# Substitutions in a nanobody directed at a YCII-related protein

The target was a YCII-related domain-containing protein from Bacteroidota.

Target sequence: MHFILTYNTVDRFNDRKMRFRKEHLELVREYYDTGILIMGGALLEPNDVAVLIFKCESPREVEQFITSDPYYKNGLINSFDIRPWSVAIGGKSAPN

Starting nanobody (VHH), numbered sequentially along the chain: DVQLVESGGGLVQPGGSLRLSCAASGDIFSISVNGWYRQAPGKQRELVATIRDGVPPNYADSVKGRFTISRDNAKNTVYLQMNSLRPEDTAVYYCNAFVYFYDGTIRMYWGQGTLVTVSS

This is the structural model for those sequences.
Amino acid sequence: MHFILTYNTVDRFNDRKMRFRKEHLELVREYYDTGILIMGGALLEPNDVAVLIFKCESPREVEQFITSDPYYKNGLINSFDIRPWSVAIGGKSAPN
Amino acid sequence: DVQLVESGGGLVQPGGSLRLSCAASGDIFSISVNGWYRQAPGKQRELVATIRDGVPPNYADSVKGRFTISRDNAKNTVYLQMNSLRPEDTAVYYCNAFVYFYDGTIRMYWGQGTLVTVSS
């Protein structure tokens, strides 16, 4: 199952996130290394939206990522949505 | 069309208690996670407590042992019991909710905030 997480970030996010960036990237690396987080990035110009793609059994794992994220915990996320997503192309190979 | 409404803030003396409530209304399939945040003047909004079914509540270190988060799923209402209040707890308190919709979308909503002032 795949999910798309979209973060809408606060004004001046790039400046305000700097104190939390190390802890955030450690969380991102952990989820990427376990195969749950597939890809993540931020829109450019303006840099006010982040998009993260998850492969997991339940949106609960996406919620766990969000509640553990220092960006969320420290009020840098204005809003988010999580949408189930049917993958037509890309991503990791599925096991048989 | 989802709305979160906080209540229960006010002026209280140090060592006192307050109970905050946050009621959710609208076309909601379910709520998975509730949280309480606070924002003191000139500071960033910070997490105070979170709750979801099947997991022990989580608290910021600064409030552990003094604050208790709970919820009533039948009423779509989350509470924050604040005991042994200190002047540094003075802030606008905001609730949020991770709301599940019938189309499978999950979105986060914020309440309007309720002011808590701890002063002698």
């Amino acid at each position: 199952m795949h999910f798309i997480l979209t973060y809408n970030t606060v004004d001046r996010f790039n400046d305000r996130k700097m104190r939390f960036r190390k802890e955030h990237l450690e969380l991102v690396r952990e989820y990427y290394d376990t195969g749950i987080l597939i890809m993540g990035g931020a829109l450019l110009e303006p840099n006010d939206v982040a998009v993260l793609i998850f492969k997991c059994e339940s949106p609960r794992e996406v919620e766990q990522f969000i509640t553990s994220d220092p960006y969320y915990k420290n009020g840098l996320i204005n809003s988010f949505d999580i949408r189930p997503w049917s993958v037509a192309i890309g991503g990791k190979s599925a096991p048989n | 069309d989802v709305q979160l409404v906080e209540s229960g803030g006010g002026l209280v003396q140090p060592g006192g208690s307050l109970r905050l409530s946050c009621a959710a209304s609208g076309d909601i399939f379910s709520i998975s996670v509730n949280g309480w945040y606070r924002q003191a003047p000139g500071k960033q909004r910070e997490l105070v407590a979170t709750i979801r079914d099947g997991v022990p509540p989580n608290y910021a270190d600064s409030v552990k042992g003094r604050f208790t988060i709970s919820r009533d799923n039948a009423k779509n209402t989350v509470y924050l019991q604040m005991n042994s209040l200190r002047p540094e707890d003075t802030a606008v308190y905001y609730c949020n909710a991770f709301v599940y919709f019938y189309d499978g979308t999950i979105r986060m909503y914020w309440g309007q905030g309720t002011l808590v002032t701890v002063s002698s």

All structures and binding outcomes came from computed predictions of the interface, not from measurement.

Step 1. F98N+R107N was predicted to make the binder hold the target far more weakly than the starting design did. In CDR3, F98 had nestled among target E63, I66, T67, Y72 and F80, while R107 lay against target D81. The variant could not be placed reliably, but a small, polar asparagine would plausibly fill the largely hydrophobic site of F98 poorly. The starting sequence remained the working design.

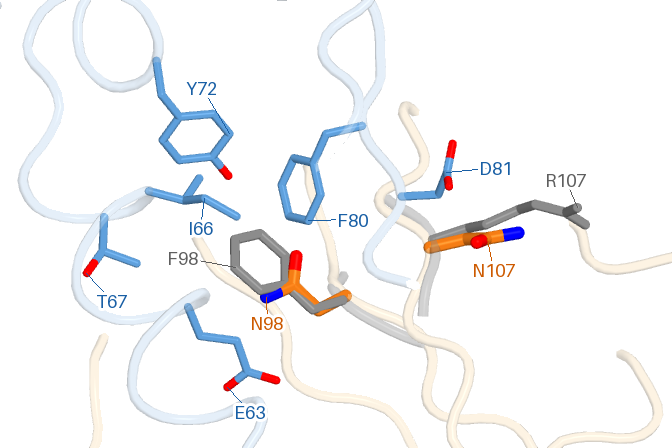
F98N+R107N near target E63, I66, T67, Y72, F80 and D81, with old side chains gray, new ones orange and target residues blue. In every panel, a dashed line is a polar contact in that particular model; the text goes by what most predictions agree on, which may be fewer bonds.

Step 2. With G104K+I106H, the complex was expected to form much less readily. Binder G104 had only grazed target I82 and P84, whereas I106 rested against P59 and I82 and shared a main-chain hydrogen bond with I82. No dependable pose emerged. Either a polar ring at this nonpolar contact or the loss of glycine's flexibility could have been responsible, and both substitutions were discarded.

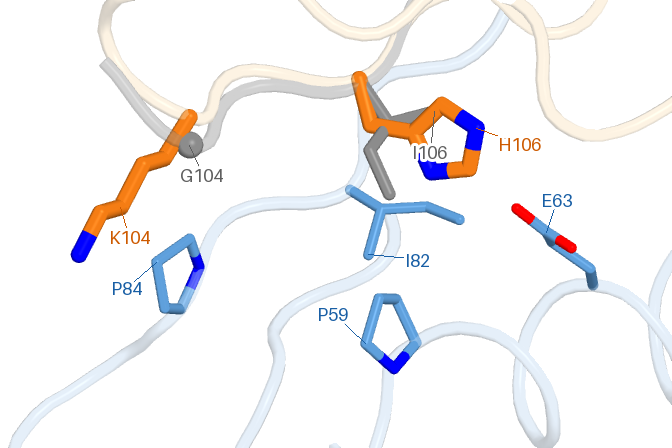
G104K+I106H near target P59, E63, I82 and P84.

Step 3. The predicted affinity of R52K+Y100M+R107S came out behind that of the working design. In CDR2, K52 formed a hydrogen bond to target Q64, which arginine had only brushed. S107 hydrogen-bonded to target D81, and binder M108 gained contact with target I77. M100, however, lost the tyrosine's hydrogen bond to target E63 and scarcely reached P59. The new contacts did not add up to a predicted gain, and the set was dropped.

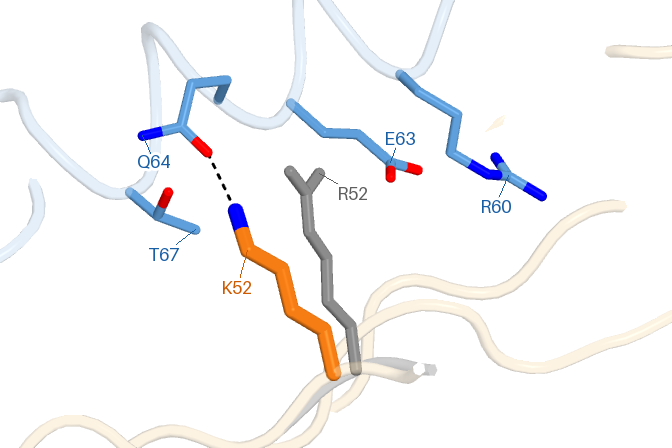
R52K near target R60, E63, Q64 and T67.

Step 4. N58D+Y100A improved predicted binding and became the working design. Binder position 58, in CDR2, had no persistent contact before or after, and A100 gave up the tyrosine's contacts with target P59 and E63. The contacts at these positions did not explain the gain, although they suggested that the tyrosine was dispensable.

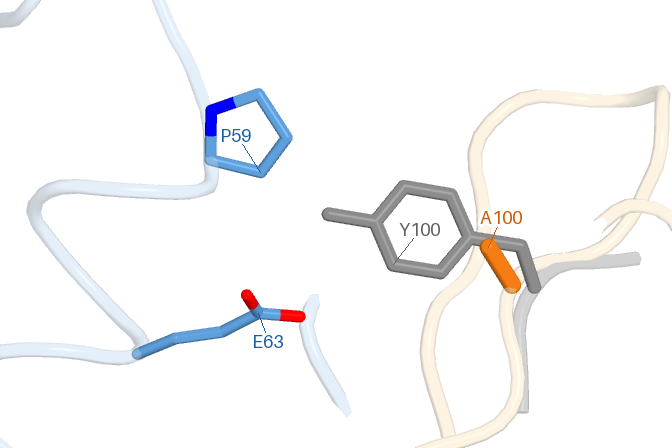
Y100A near target P59 and E63.

Step 5. After A100R+T105S+R107K, the complex was predicted to form about as readily as before. Binder R100 found no lasting partner, and S105, like threonine, only skimmed the target strand around R83. K107 preserved both the positive charge and the contact with target D81, which may explain why it was tolerated. The working design was unchanged.

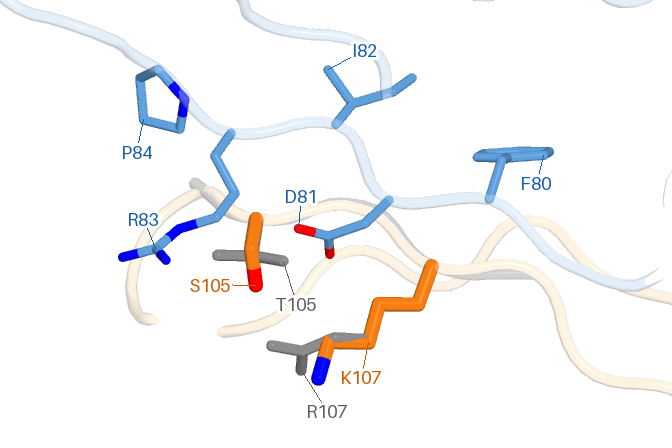
T105S+R107K near target F80, D81, I82, R83 and P84.

Step 6. In modelled affinity, V33W+R52Q fell far behind. The CDR1 tryptophan kept the valine's contact with target T67 and also reached Y72. But Q52 lost the hydrogen bond that R52 made to target Q64 in the working design, and framework L47 lost contact with target K73. The bulky indole may have shifted the binder against the helical surface. Neither substitution was kept.

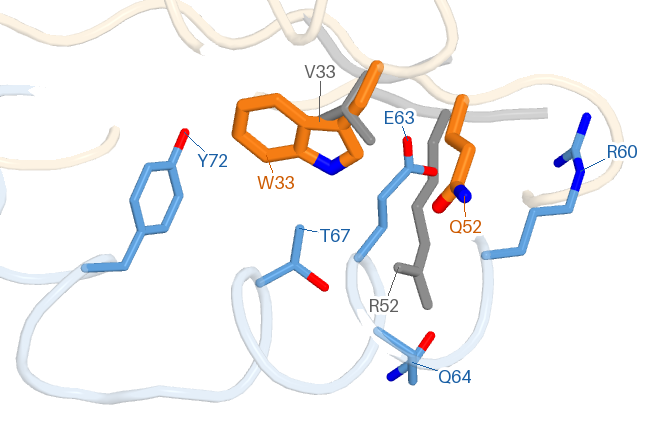
V33W+R52Q near target R60, E63, Q64, T67 and Y72.

Step 7. S32A+D103N+T105N made little difference to predicted binding and was not adopted. A32, in CDR1, lost the serine's hydrogen bond to target E63, and N103 lost a faint contact with target P84. Meanwhile N105 settled against target R83, and binder R52 against Q64. Either these contacts mattered little or the gains offset the losses.

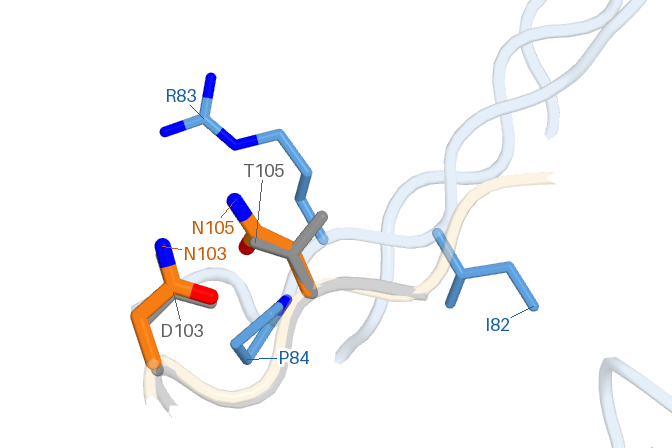
D103N+T105N near target I82, R83 and P84.

Step 8. With F98T+I106L+R107N, the modelled complex formed far less readily, and the set was rejected. It altered the binder's aromatic contact around target Y72 and F80 together with its contacts at I82 and D81. No credible pose was available to separate the effects, though threonine could hardly have covered the same surface as phenylalanine.

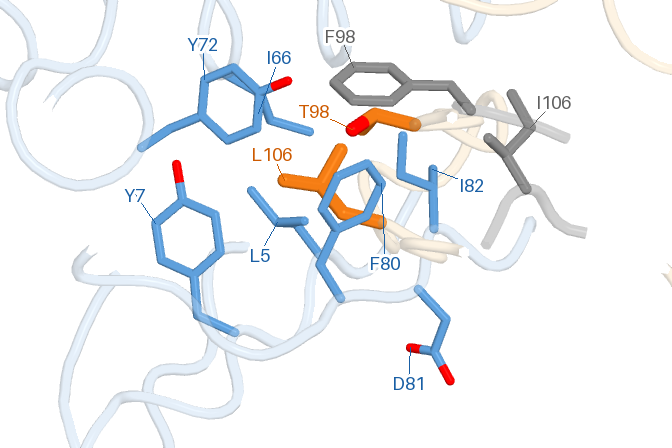
F98T+I106L, laid onto the earlier design's pose, near target L5, Y7, I66, Y72, F80, D81 and I82.

Step 9. R52S+I106L+M108I came out far behind in predicted affinity and was set aside, its binding geometry unresolved. Binder R52 had hydrogen-bonded to target Q64. M108 had lain against target Y72, S79 and F80, and the main chains of I106 and M108 had paired with I82 and F80 in the manner of a β-sheet. Both replacements along this strand were hydrophobic, so shape may have mattered, as may the shorter reach of S52.

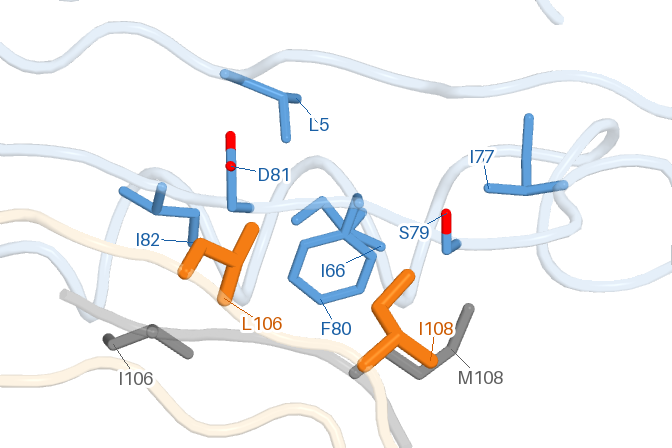
I106L+M108I, laid onto the earlier design's pose, near target L5, I66, I77, S79, F80, D81 and I82.

Step 10. F98I+R107D+M108I sharply weakened predicted binding, gave no trustworthy pose and was discarded. Binder F98 and M108 had both contacted target Y72 and F80, so two parts of one hydrophobic cluster changed together. D107 would also have set a negative charge beside target D81, presumably an unfavorable pairing.

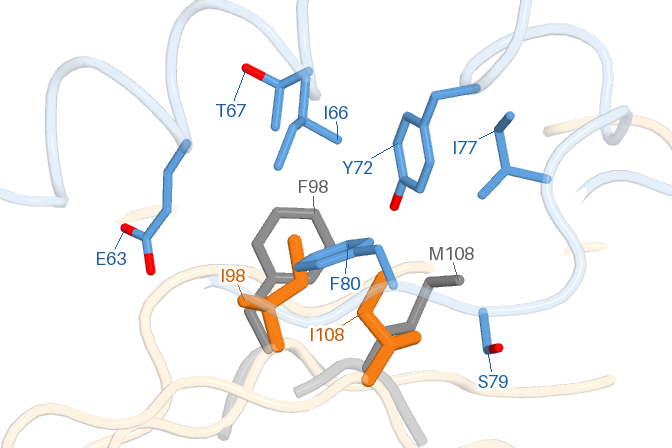
F98I+M108I, laid onto the earlier design's pose, near target E63, I66, T67, Y72, I77, S79 and F80.

Step 11. Given R52T+F98I+I106L, the complex was expected to form far less readily, and the working design stood. The binder's former contacts with target Q64, the Y72 and F80 patch, and I82 could not be followed in the uncertain model. Because binder R107 was intact, this loss did not depend on removing its charge.

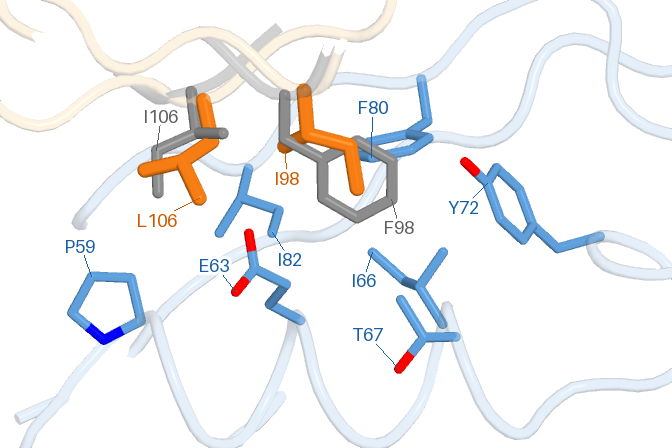
F98I+I106L near target P59, E63, I66, T67, Y72, F80 and I82.

Step 12. The computed affinity of F98I+T105R+M108I lagged far behind, again without a reliable pose, and the set was dropped. Binder T105 had been marginal, and its earlier replacements had been tolerated, although arginine could repel target R83. The likelier cause was the reshaping of both side chains that met target Y72 and F80.

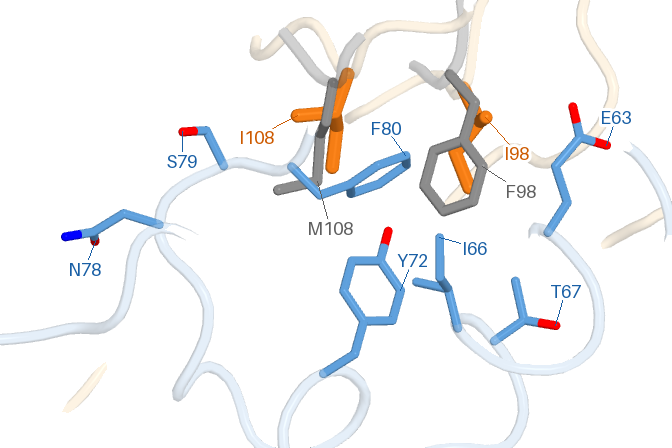
F98I+M108I near target E63, I66, T67, Y72, N78, S79 and F80.

Step 13. N96T+I106N was predicted to make binding much weaker and was not retained. In CDR3, T96 lost the asparagine's hydrogen bond to target Y72. N106 kept its contact and main-chain bond with target I82 but no longer lay against P59. Strand pairing alone thus appeared insufficient, though the two losses could not be weighed separately.

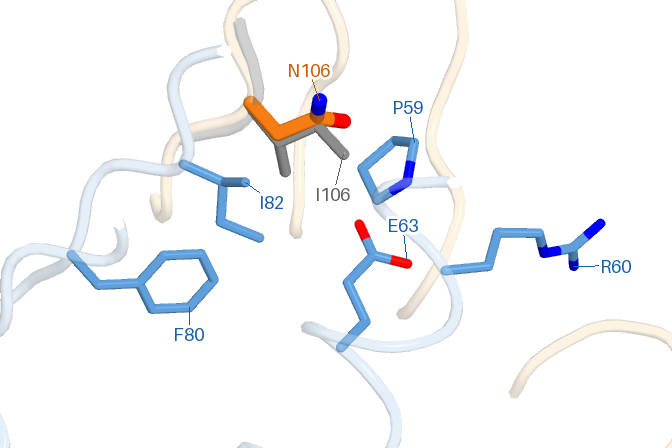
I106N near target P59, R60, E63, F80 and I82.

Step 14. With R52M+D103S+M108L, the complex was predicted to form more readily, and this variant became the working design. M52 traded a hydrogen bond to target Q64 for close contact along R60, E63 and Q64. A flexible, uncharged chain may suit their aliphatic portions while avoiding repulsion from R60. L108 preserved methionine's contacts and its main-chain bond to target F80, and S103 made no lasting contact. The credit could not be assigned to one substitution.

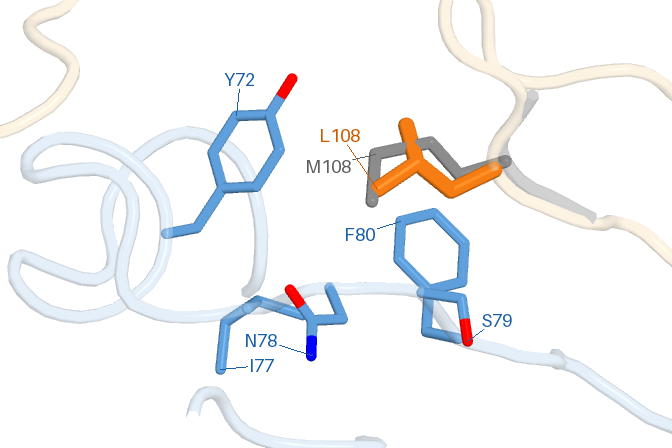
M108L near target Y72, I77, N78, S79 and F80.

Step 15. S32P+F98I+R107A came out far behind the new working design in predicted affinity and was rejected. No convincing pose was found. The substitutions removed the binder's hydroxyl that bonded to target E63, the ring beside Y72 and F80, and the charge of R107, which by then formed a salt bridge with target D81.

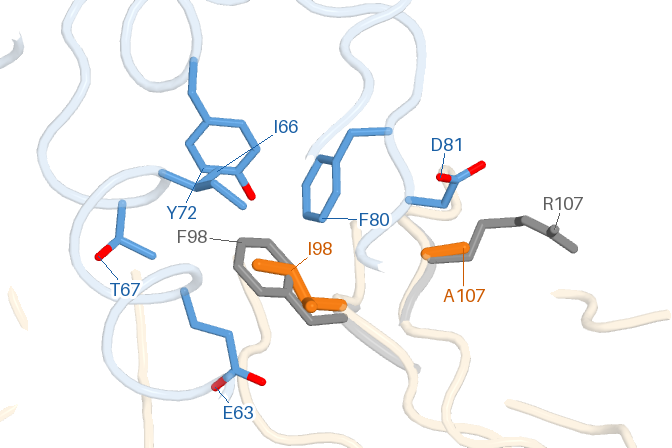
F98I+R107A near target E63, I66, T67, Y72, F80 and D81.

Step 16. D53N+F98T+T105I greatly weakened modelled binding and was discarded, its placement uncertain. In CDR2, D53 had made a backbone hydrogen bond to target R60, which asparagine could in principle retain, and T105 had only skirted the target strand. Suspicion therefore fell mainly on the loss of binder F98.

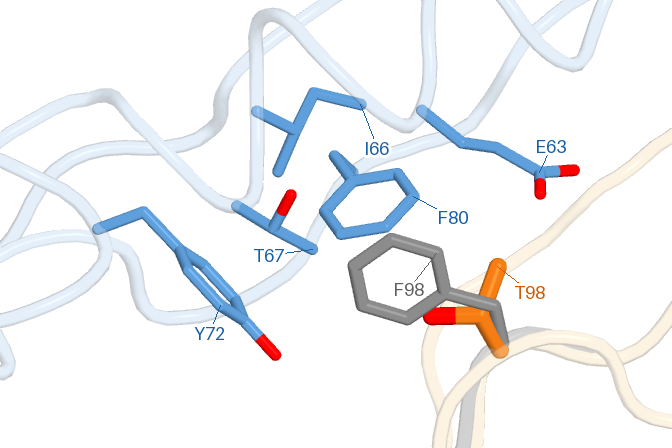
F98T near target E63, I66, T67, Y72 and F80.

Step 17. After F98K+I106L+L108H, the complex was expected to form much less readily, and no dependable pose was obtained. The set changed the binder's contact with target P59 and I82 and brought a charge and a polar ring to the Y72 and F80 patch. Burying such groups would probably be costly, and none of the substitutions was kept.

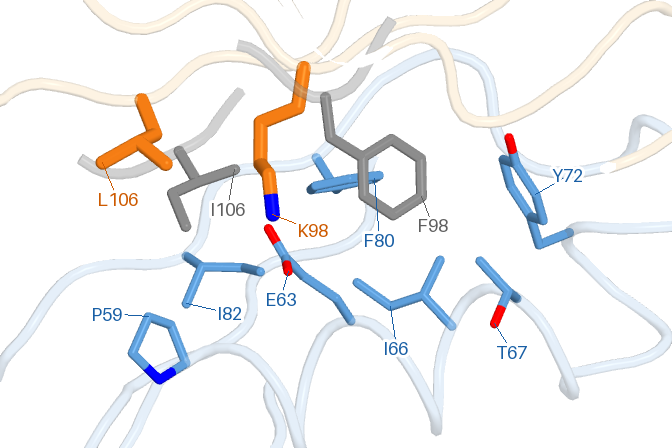
F98K+I106L, laid onto the earlier design's pose, near target P59, E63, I66, T67, Y72, F80 and I82.

Step 18. The predicted affinity of F29R+A100R+I106V came out ahead, and it became the working design. R100 formed a salt bridge with target E63, and binder D58 gained one with target K73. V106, β-branched like isoleucine, retained the contacts with target P59 and I82 and the main-chain bond. Position 29, in CDR1, stayed clear of the target. The salt bridges plausibly helped, but R100 had found no partner in step 5, so its contribution seemed to depend on context.

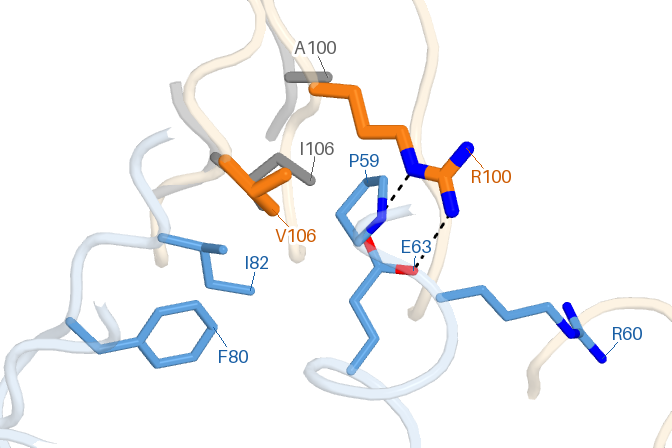
A100R+I106V near target P59, R60, E63, F80 and I82.

Step 19. S32Y+M52L+R107Y made predicted binding far weaker and was not adopted. Y32 lost the hydrogen bond to target E63, L52 lost methionine's contacts along the helix, and Y107 lay against target D81 without a salt bridge. The contact of binder V33 with target T67 and the bridge from binder D58 to target K73 also disappeared, suggesting a wider loosening of the interface.

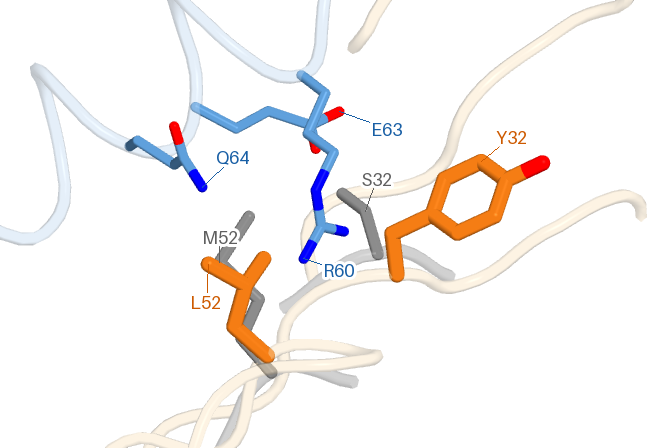
S32Y+M52L near target R60, E63 and Q64.

The best design overall was that of step 18, carrying F29R+R52M+N58D+Y100R+D103S+I106V+M108L. Its interface was modelled with confidence, and its predicted binding was far better than that of the starting design.

Final sequence: DVQLVESGGGLVQPGGSLRLSCAASGDIRSISVNGWYRQAPGKQRELVATIMDGVPPDYADSVKGRFTISRDNAKNTVYLQMNSLRPEDTAVYYCNAFVRFYSGTVRLYWGQGTLVTVSS

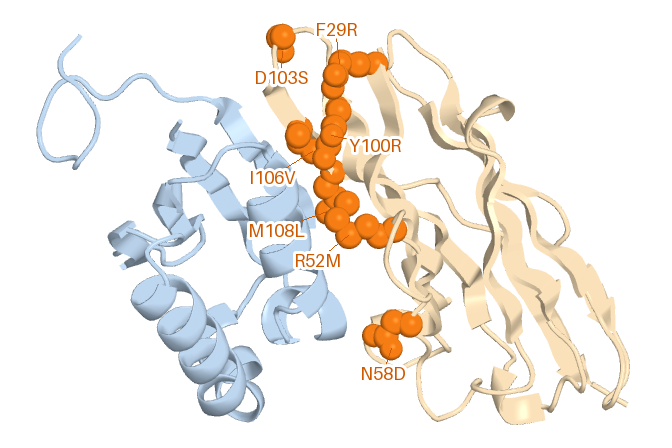
The final complex, with the target pale blue, the binder pale orange and side chains that differ from the start as orange spheres.

The predictions favored a binder that covered the target's hydrophobic patch around Y72 and F80 and paired with the adjoining strand. Phenylalanine at binder position 98 appeared central: every variant lacking it fared far worse, although each also carried other substitutions. Along the strand, the preferred side chains were valine or isoleucine at 106 and leucine or methionine at 108, their main chains bonded to target I82 and F80. Binder N96 and framework Y37 engaged target Y72, and framework W110 bonded to the backbone of N78.

Around this core, the predictions favored M52 and a small V33 against the target helix, and complementary charges: arginine or lysine at 107 for target D81, R100 for E63, and D58 for K73. Binder positions 103 and 105 tolerated small polar replacements. The substitutions to avoid, judged only in combination, were polar or charged residues at 98, 106 or 108, isoleucine at 98 or 108, leucine at 106, bulky rings at 32 or 33, and loss of the positive charge at 107.